The target is SinR, a helix-turn-helix transcriptional regulator; the sequence used here may cover only one domain. The site considered is a mostly helical surface formed by the early part of the chain and residues near its C-terminus.

Target sequence: MANRIKLYRTMLGLSQHELAEKVGVTRATINSIENGKTIPSLKLANDIAVVLGRSINDVFHTLN

Starting design, a 93-residue minibinder: MKEYSKKQLKAFNKLQNPMDKLSDKLHDLSKEKDPKKRKKGAVEEARKQKDKIKEALKGVPEEMKAGYRKQKERMKEDPKYRKAYEDLKDADQ

Predicted structure:
């Protein structure tokens, strides 16, 4: 799943650790999601989008 | 929604990849109980990343630099980074 987590996270100045703390997961989990290796649950995807101040569709777009 | 060119995104990654590596390493090192090991690790990581960060800043749109500045300030102030950051600053003297 393609996503813009790294883009929006770093524009806010958040490290992977800081985003992970805000949504209650490990840094390794955030890293896996950013790199497209792990698909987050709908709840986690929403929590990430809320922290980033973006819509889920904006953060988690599908590449064709 | 803001759109960035491929060239701007490439320049952004040249800045943020080494920043993320430095930030992650300093975060981990601040948990290190041996201050000599912590300082050595911080200095080694900064040596790898600082020139890349300085060069990359020249090519990044100004709005993308705001995130870099916030991340840099957090490393100075946040207890989870500050011990390793102070070791690094100390070594530059």
């Amino acid at each position: 799943m393609a996503n813009r987590i790294k883009l929006y996270r770093t524009m806010l100045g958040l490290s992977q650790h800081e985003l992970a703390e805000k949504v209650g997961v490990t840094r390794a989990t955030i890293n896996s999601i950013e790199n497209g290796k792990t698909i987050p649950s709908l709840k986690l995807a929403n929590d990430i989008a809320v922290v980033l101040g973006r819509s889920i569709n904006d953060v988690f777009h599908t590449l064709n | 929604m803001k759109e960035y060119s491929k060239k701007q995104l490439k320049a952004f990654n040249k800045l943020q990849n080494p920043m993320d590596k430095l930030s992650d390493k300093l975060h981990d090192l601040s948990k290190e109980k041996d201050p000599k090991k912590r300082k050595k690790g911080a200095v080694e990581e900064a040596r790898k990343q600082k020139d890349k960060i300085k060069e990359a800043l020249k090519g990044v749109p100004e709005e993308m630099k705001a995130g870099y500045r916030k991340q840099k300030e957090r490393m100075k102030e946040d207890p989870k980074y500050r011990k390793a950051y102070e070791d690094l600053k100390d070594a530059d003297q």

Every structure and every verdict on binding here comes from computation, not experiment. Each variant is made from the working design, the best one so far, and compared with it. At the outset, the model cannot place the binder reliably on the target.

The first variant has serine in place of Gln71, in binder helix 4, and asparagine in place of loop residue Tyr81. Neither original has assignable contacts. By the model, it is less likely to bind and is dropped. It also lacks a trustworthy pose, so contacts cannot say why.

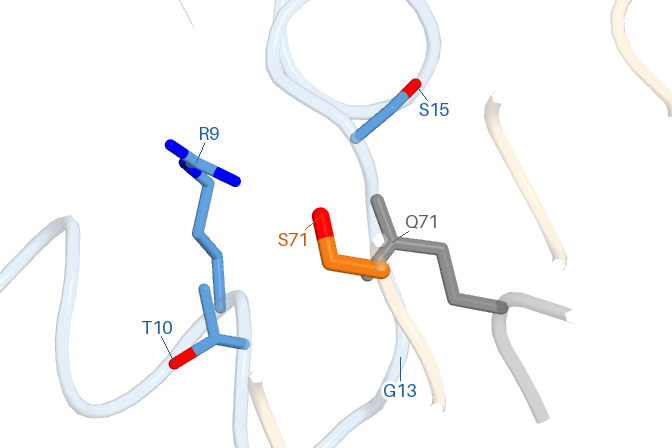
Serine (orange) in place of Gln71 (gray), with target Arg9, Thr10, Gly13 and Ser15 in blue. Throughout, dashed lines are the polar contacts of just the one model drawn; some don't hold up in repeat predictions, and the text doesn't count them.

Next come glutamine in place of Asn17, in helix 1, and histidine in place of Gln71, again with no known partners. Predicted binding becomes less likely, and the starting design stays. The placement remains uncertain, leaving the decline unexplained.

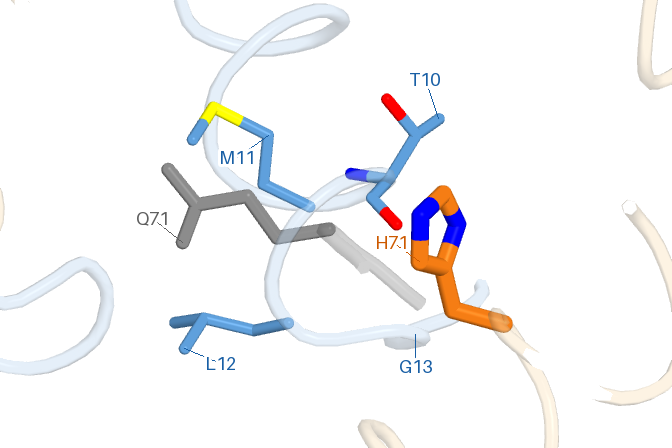
Histidine in place of Gln71, with the old binder laid onto the new pose near target Thr10, Met11, Leu12 and Gly13.

Tyrosine in place of His27, in helix 1, is paired with alanine in place of loop residue Lys80; neither original has defined contacts. The model finds binding about as likely as before, and the pair is not kept. No dependable interface emerges.

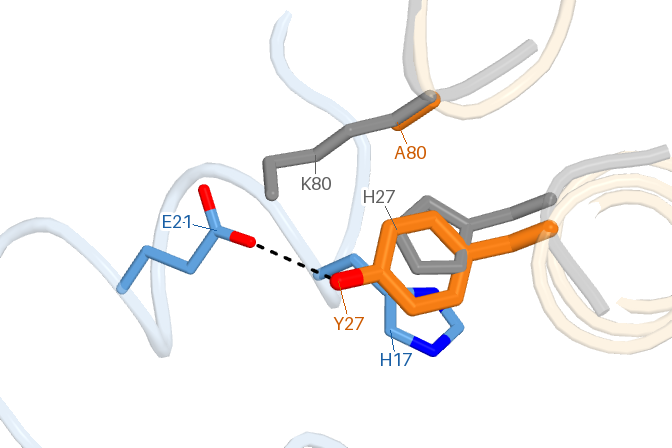
Tyrosine in place of His27 and alanine in place of Lys80, with target His17 and Glu21.

Another variant puts methionine in place of Gln16, in binder helix 1, and phenylalanine in place of Gln71, both still without known partners. It is far more likely to bind, by the model, and becomes the working design. The binder now docks clearly: Met16 rests against target Lys6 and Thr10, and Phe71 against target Thr10, Leu14 and Ser15. Nonpolar side chains probably cover this patch better than glutamines, whose amides are costly to remove from water, though the changes are not tested separately.

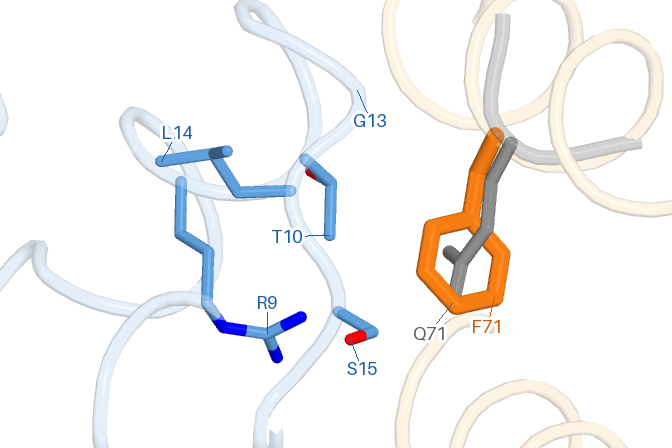
Phenylalanine in place of Gln71, with the old binder laid onto the new pose near target Thr10, Leu14 and Ser15.

Helix 1 then takes phenylalanine in place of Leu9, lysine in place of Asn13 and serine in place of Asn17. Leu9 lies against target Arg4, Leu7 and Leu63, while Asn13 touches target Lys6 and Asn17 hydrogen-bonds to it. The model rates binding far less likely, and the changes are discarded. Reliable docking disappears, perhaps because the ring crowds its neighbours, the new lysine repels target Lys6, or serine is too short for the hydrogen bond.

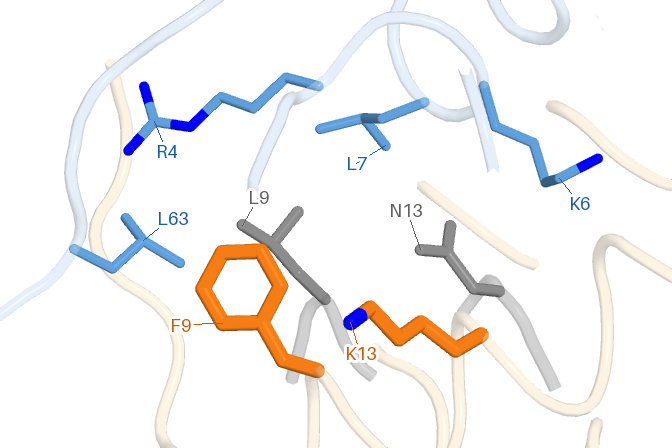
Phenylalanine in place of Leu9 and lysine in place of Asn13, overlaid on the earlier pose with target Arg4, Lys6, Leu7 and Leu63.

In the binder's loops, tyrosine goes in place of Glu3, which forms a salt bridge with target Arg4, and lysine in place of Tyr81, which hydrogen-bonds to target Ser15. This variant is predicted less likely to bind and is set aside. The binder shifts, Tyr3 finds no lasting partner, and Lys81 only grazes target His17, Glu18 and Glu21. Losing the original polar links is a plausible cause.

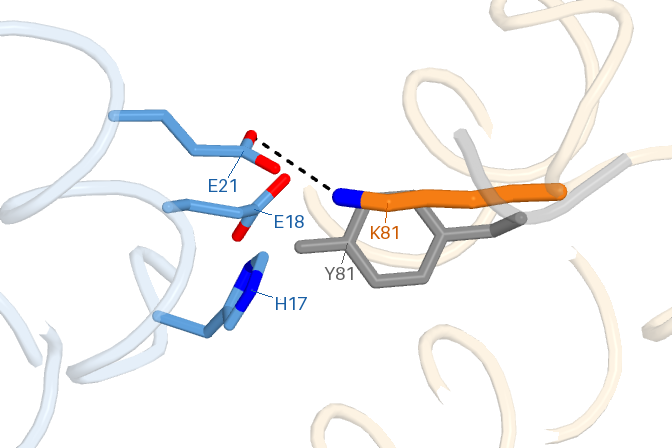
Lysine in place of Tyr81, with the old binder laid onto the new pose near target His17, Glu18 and Glu21.

Now consider tryptophan in place of Phe12 and glutamate in place of Asp20, in helix 1, with threonine in place of Lys70, in helix 4. Phe12 touches target Leu7, Asp20 forms salt bridges with target Lys6 and Arg9, and Lys70 meets target Leu12 and Gly13. The modelled likelihood of binding falls sharply, so none is kept. No clear pose survives. Tryptophan and glutamate preserve the chemistry but add size, which a close fit may not tolerate; the shorter threonine could also be responsible.

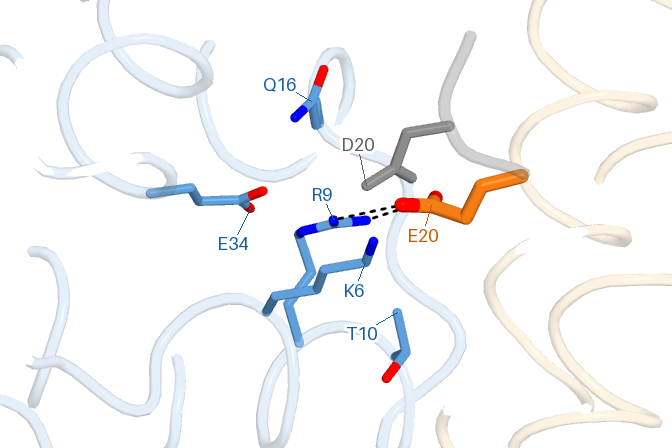
Glutamate in place of Asp20, with target Lys6, Arg9, Gln16 and Glu34.

Glutamate in place of the binder's Lys6, a helix 1 residue touching target Leu63, comes with glutamine in place of Met16, which covers target Lys6 and Thr10. Binding is less likely, by the model, and the working design stands. In a shifted pose, Glu6 makes no stable contact, while binder Gln16 keeps methionine's partners and adds a hydrogen bond to target Thr10. That bond apparently does not make up for what the paired changes cost.

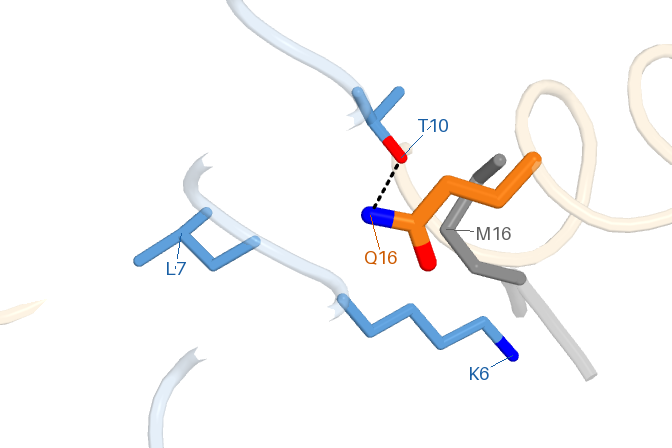
Glutamine in place of Met16, with target Lys6, Leu7 and Thr10.

The next variant has asparagine in place of Glu3, tyrosine in place of His27 and proline in place of Ala42. Glu3 pairs with target Arg4, His27 touches target His17, and Ala42, in helix 3, has no steady partner. The model judges it more likely to bind, and all three changes carry forward. Asn3 merely brushes target Arg4, Tyr27 stays on target His17, and Pro42 remains off the interface. As the pose shifts, binder Met1 reaches target His61, and binder Lys2 and Tyr4 engage target Arg4. This reseated N-terminus may explain the gain, which no single change can claim.

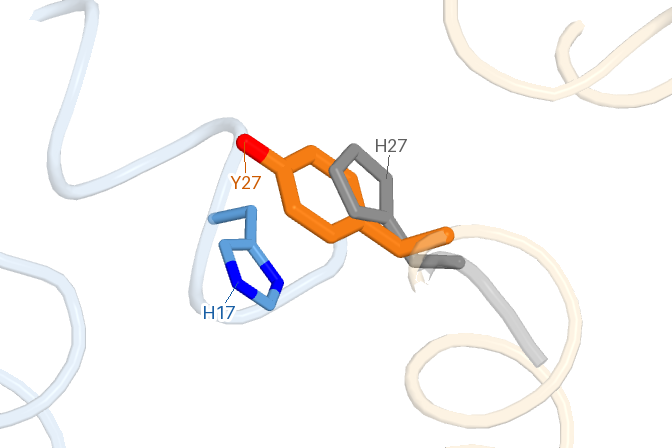
Tyrosine in place of His27, with target His17.

Isoleucine in place of Met1, which sits against target His61, accompanies asparagine in place of Ser23, a helix 1 residue skimming target Ser15. The predicted chance of binding is essentially unchanged, so the working design stays. Ile1 touches target Asp58 and His61, and Asn23 settles against target Ser15, but binder Tyr4 and Arg74 lose contacts. Gains and losses may cancel.

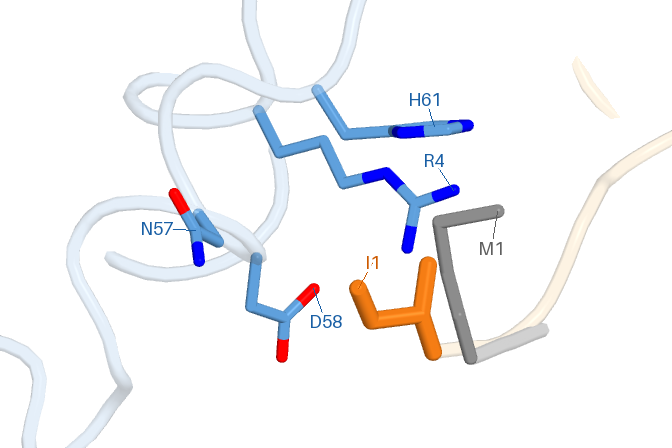
Isoleucine in place of Met1, with target Arg4, Asn57, Asp58 and His61.

Four changes arrive together: tyrosine in place of Phe12, proline in place of Asn17, alanine in place of Tyr27 and arginine in place of Lys80. The originals contact target Leu7, Lys6, His17 and Glu21, respectively. By the model, the result is far less likely to bind, and it is rejected. The binder can no longer be placed with confidence. Proline is a natural suspect, since it can break helix 1 and cannot replace asparagine's hydrogen bond, but the others may contribute.

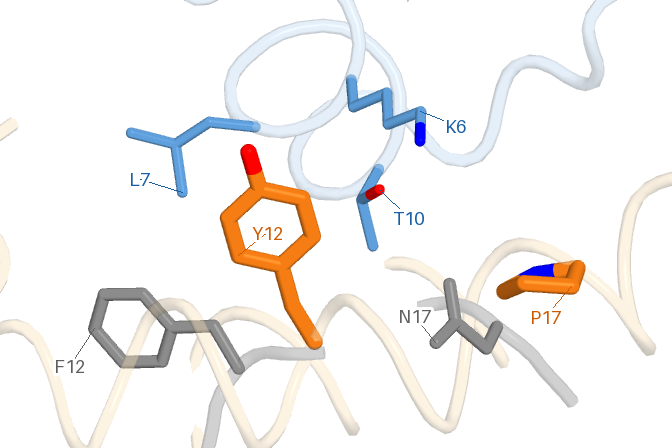
Tyrosine in place of Phe12 and proline in place of Asn17, with target Lys6, Leu7 and Thr10.

Isoleucine goes in place of Val43, off the interface in helix 3, and leucine in place of Met64, which touches target Leu7 and Met11 from helix 4. Binding becomes more likely in the model, making this the working design. Ile43 stays out of contact, whereas Leu64 keeps methionine's partners and adds target Thr10. Branched leucine may fit this largely nonpolar patch more snugly, although Ile43 could help within the binder's fold.

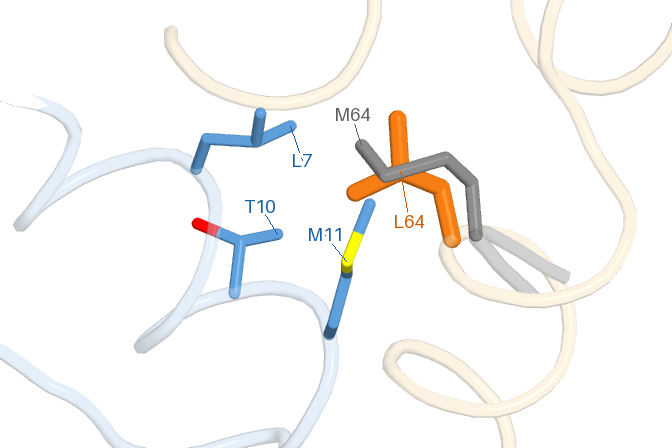
Leucine in place of Met64, with target Leu7, Thr10 and Met11.

Another variant combines glutamine in place of Met16, asparagine in place of Gly59, alanine in place of Val60 and valine in place of Leu64. Met16 and Leu64 both touch target Leu7 and Thr10; Gly59, in helix 3, and Val60, in the following loop, have no regular partners. The model makes binding far less likely, and nothing is retained. The pose moves, binder Gln16 misses target Leu7, and Val64 loses steady contact altogether. Added polarity and shorter reach probably leave the nonpolar patch poorly covered.

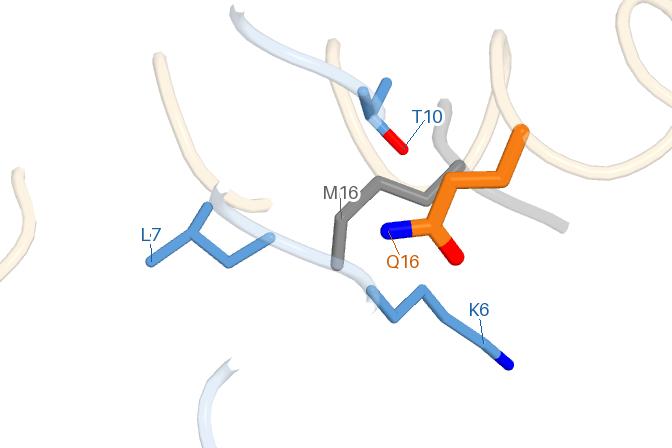
Glutamine in place of Met16, with target Lys6, Leu7 and Thr10.

Isoleucine in place of loop residue Glu32 and proline in place of Glu62, in helix 4, alter positions with no lasting target contact. The variant is more likely to bind, by the model, and both changes are adopted. Neither new residue engages the target, but binder Asp20 regains a salt bridge with target Lys6, and binder Tyr81 a hydrogen bond to target Ser15. The effect seems indirect, and the contacts do not reveal how it arises.

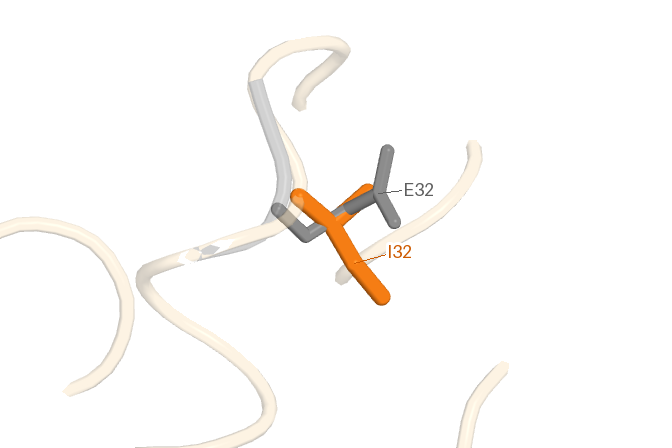
Isoleucine in place of Glu32, with no target residue near enough to draw.

Glycine in place of Asp20 is tried with histidine in place of Arg74, in helix 4. Asp20 pairs with target Lys6 and Arg9; Arg74 pairs with target Glu18 and hydrogen-bonds to the backbone of target Leu12 and Gly13. Predicted binding is far less likely, so both originals stay. The variant has no dependable pose. Losing complementary charges on both helices is a likely reason, and glycine may also loosen helix 1.

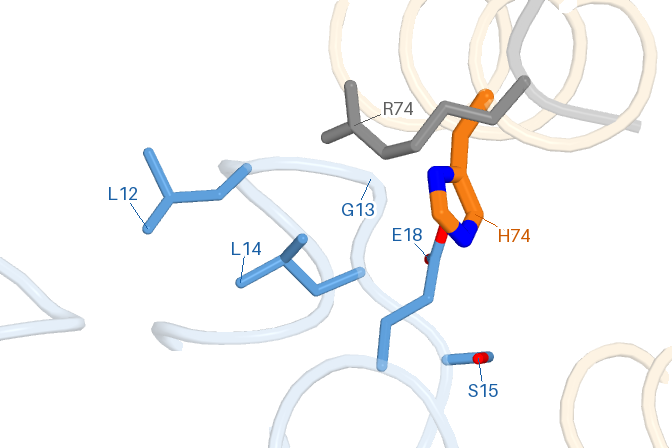
Histidine in place of Arg74, overlaid on the earlier pose with target Leu12, Gly13 and Glu18.

Arginine in place of Lys2 and aspartate in place of Gly59 come with asparagine in place of Asp78 and methionine in place of Lys80. Lys2 makes a backbone hydrogen bond to target Arg4, and Gly59 has no steady partner. Loop residue Asp78 sits near the like charge of target Glu18, while Lys80 forms a salt bridge with target Glu21. The model finds this variant more likely to bind, and it is kept. Arg2 preserves the backbone bond, Asp59 stays off the interface, Asn78 hydrogen-bonds to target Glu18, and Met80 leans on target His17. Turning repulsion into a hydrogen bond plausibly outweighs the lost salt bridge, though no change is isolated.

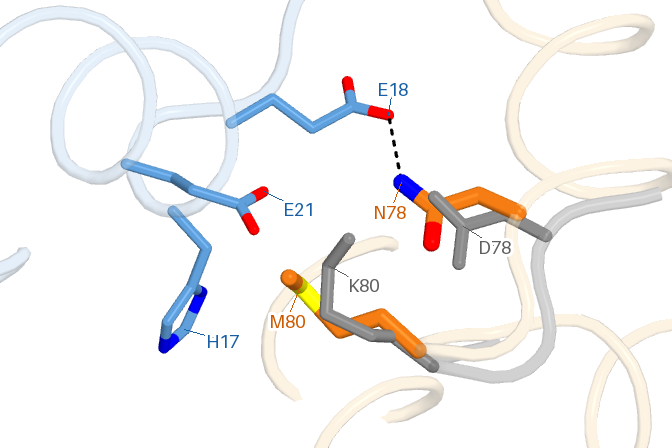
Methionine in place of Lys80 and asparagine in place of Asp78, with target His17, Glu18 and Glu21.

This working design is the best overall, with a confidently predicted interface, and by the model it is far more likely to bind than the start. It carries forward Arg2, Asn3, Met16, Tyr27, Ile32, Pro42, Ile43, Asp59, Pro62, Leu64, Phe71, Asn78 and Met80.

Final sequence: MRNYSKKQLKAFNKLMNPMDKLSDKLYDLSKIKDPKKRKKGPIEEARKQKDKIKEALKDVPPELKAGYRKFKERMKENPMYRKAYEDLKDADQ

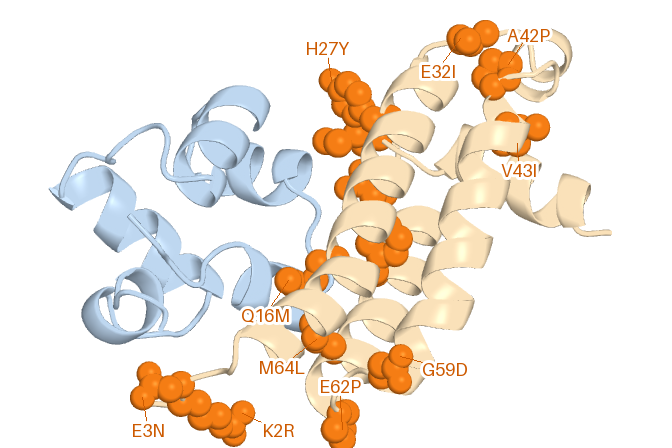
The whole final complex, with the target pale blue, the binder pale orange and side chains that differ from the start as orange spheres.

For this target, the predictions favor a nonpolar centre, with binder Phe12, Met16, Met19 and Leu64 covering target Leu7, Thr10 and Met11, and binder Phe71 lying over target Gly13. Around it they favor matched polar groups: binder Asn17 and Asp20 facing target Lys6 and Arg9, and binder Arg74, Asn78 and Tyr81 facing target Glu18 and Ser15. At the edges, binder Tyr27 and Met80 give target His17 a surface to rest on, while the binder's N-terminus meets target Arg4 and the target's C-terminal end.

Because changes come in groups, the warnings are inferences. The predictions argue against polar side chains at binder positions 16 and 71, a shorter one at 64, extra bulk at 12, proline at 17, an acid beside target Glu18, and replacing binder Asp20, Arg74 or Tyr81.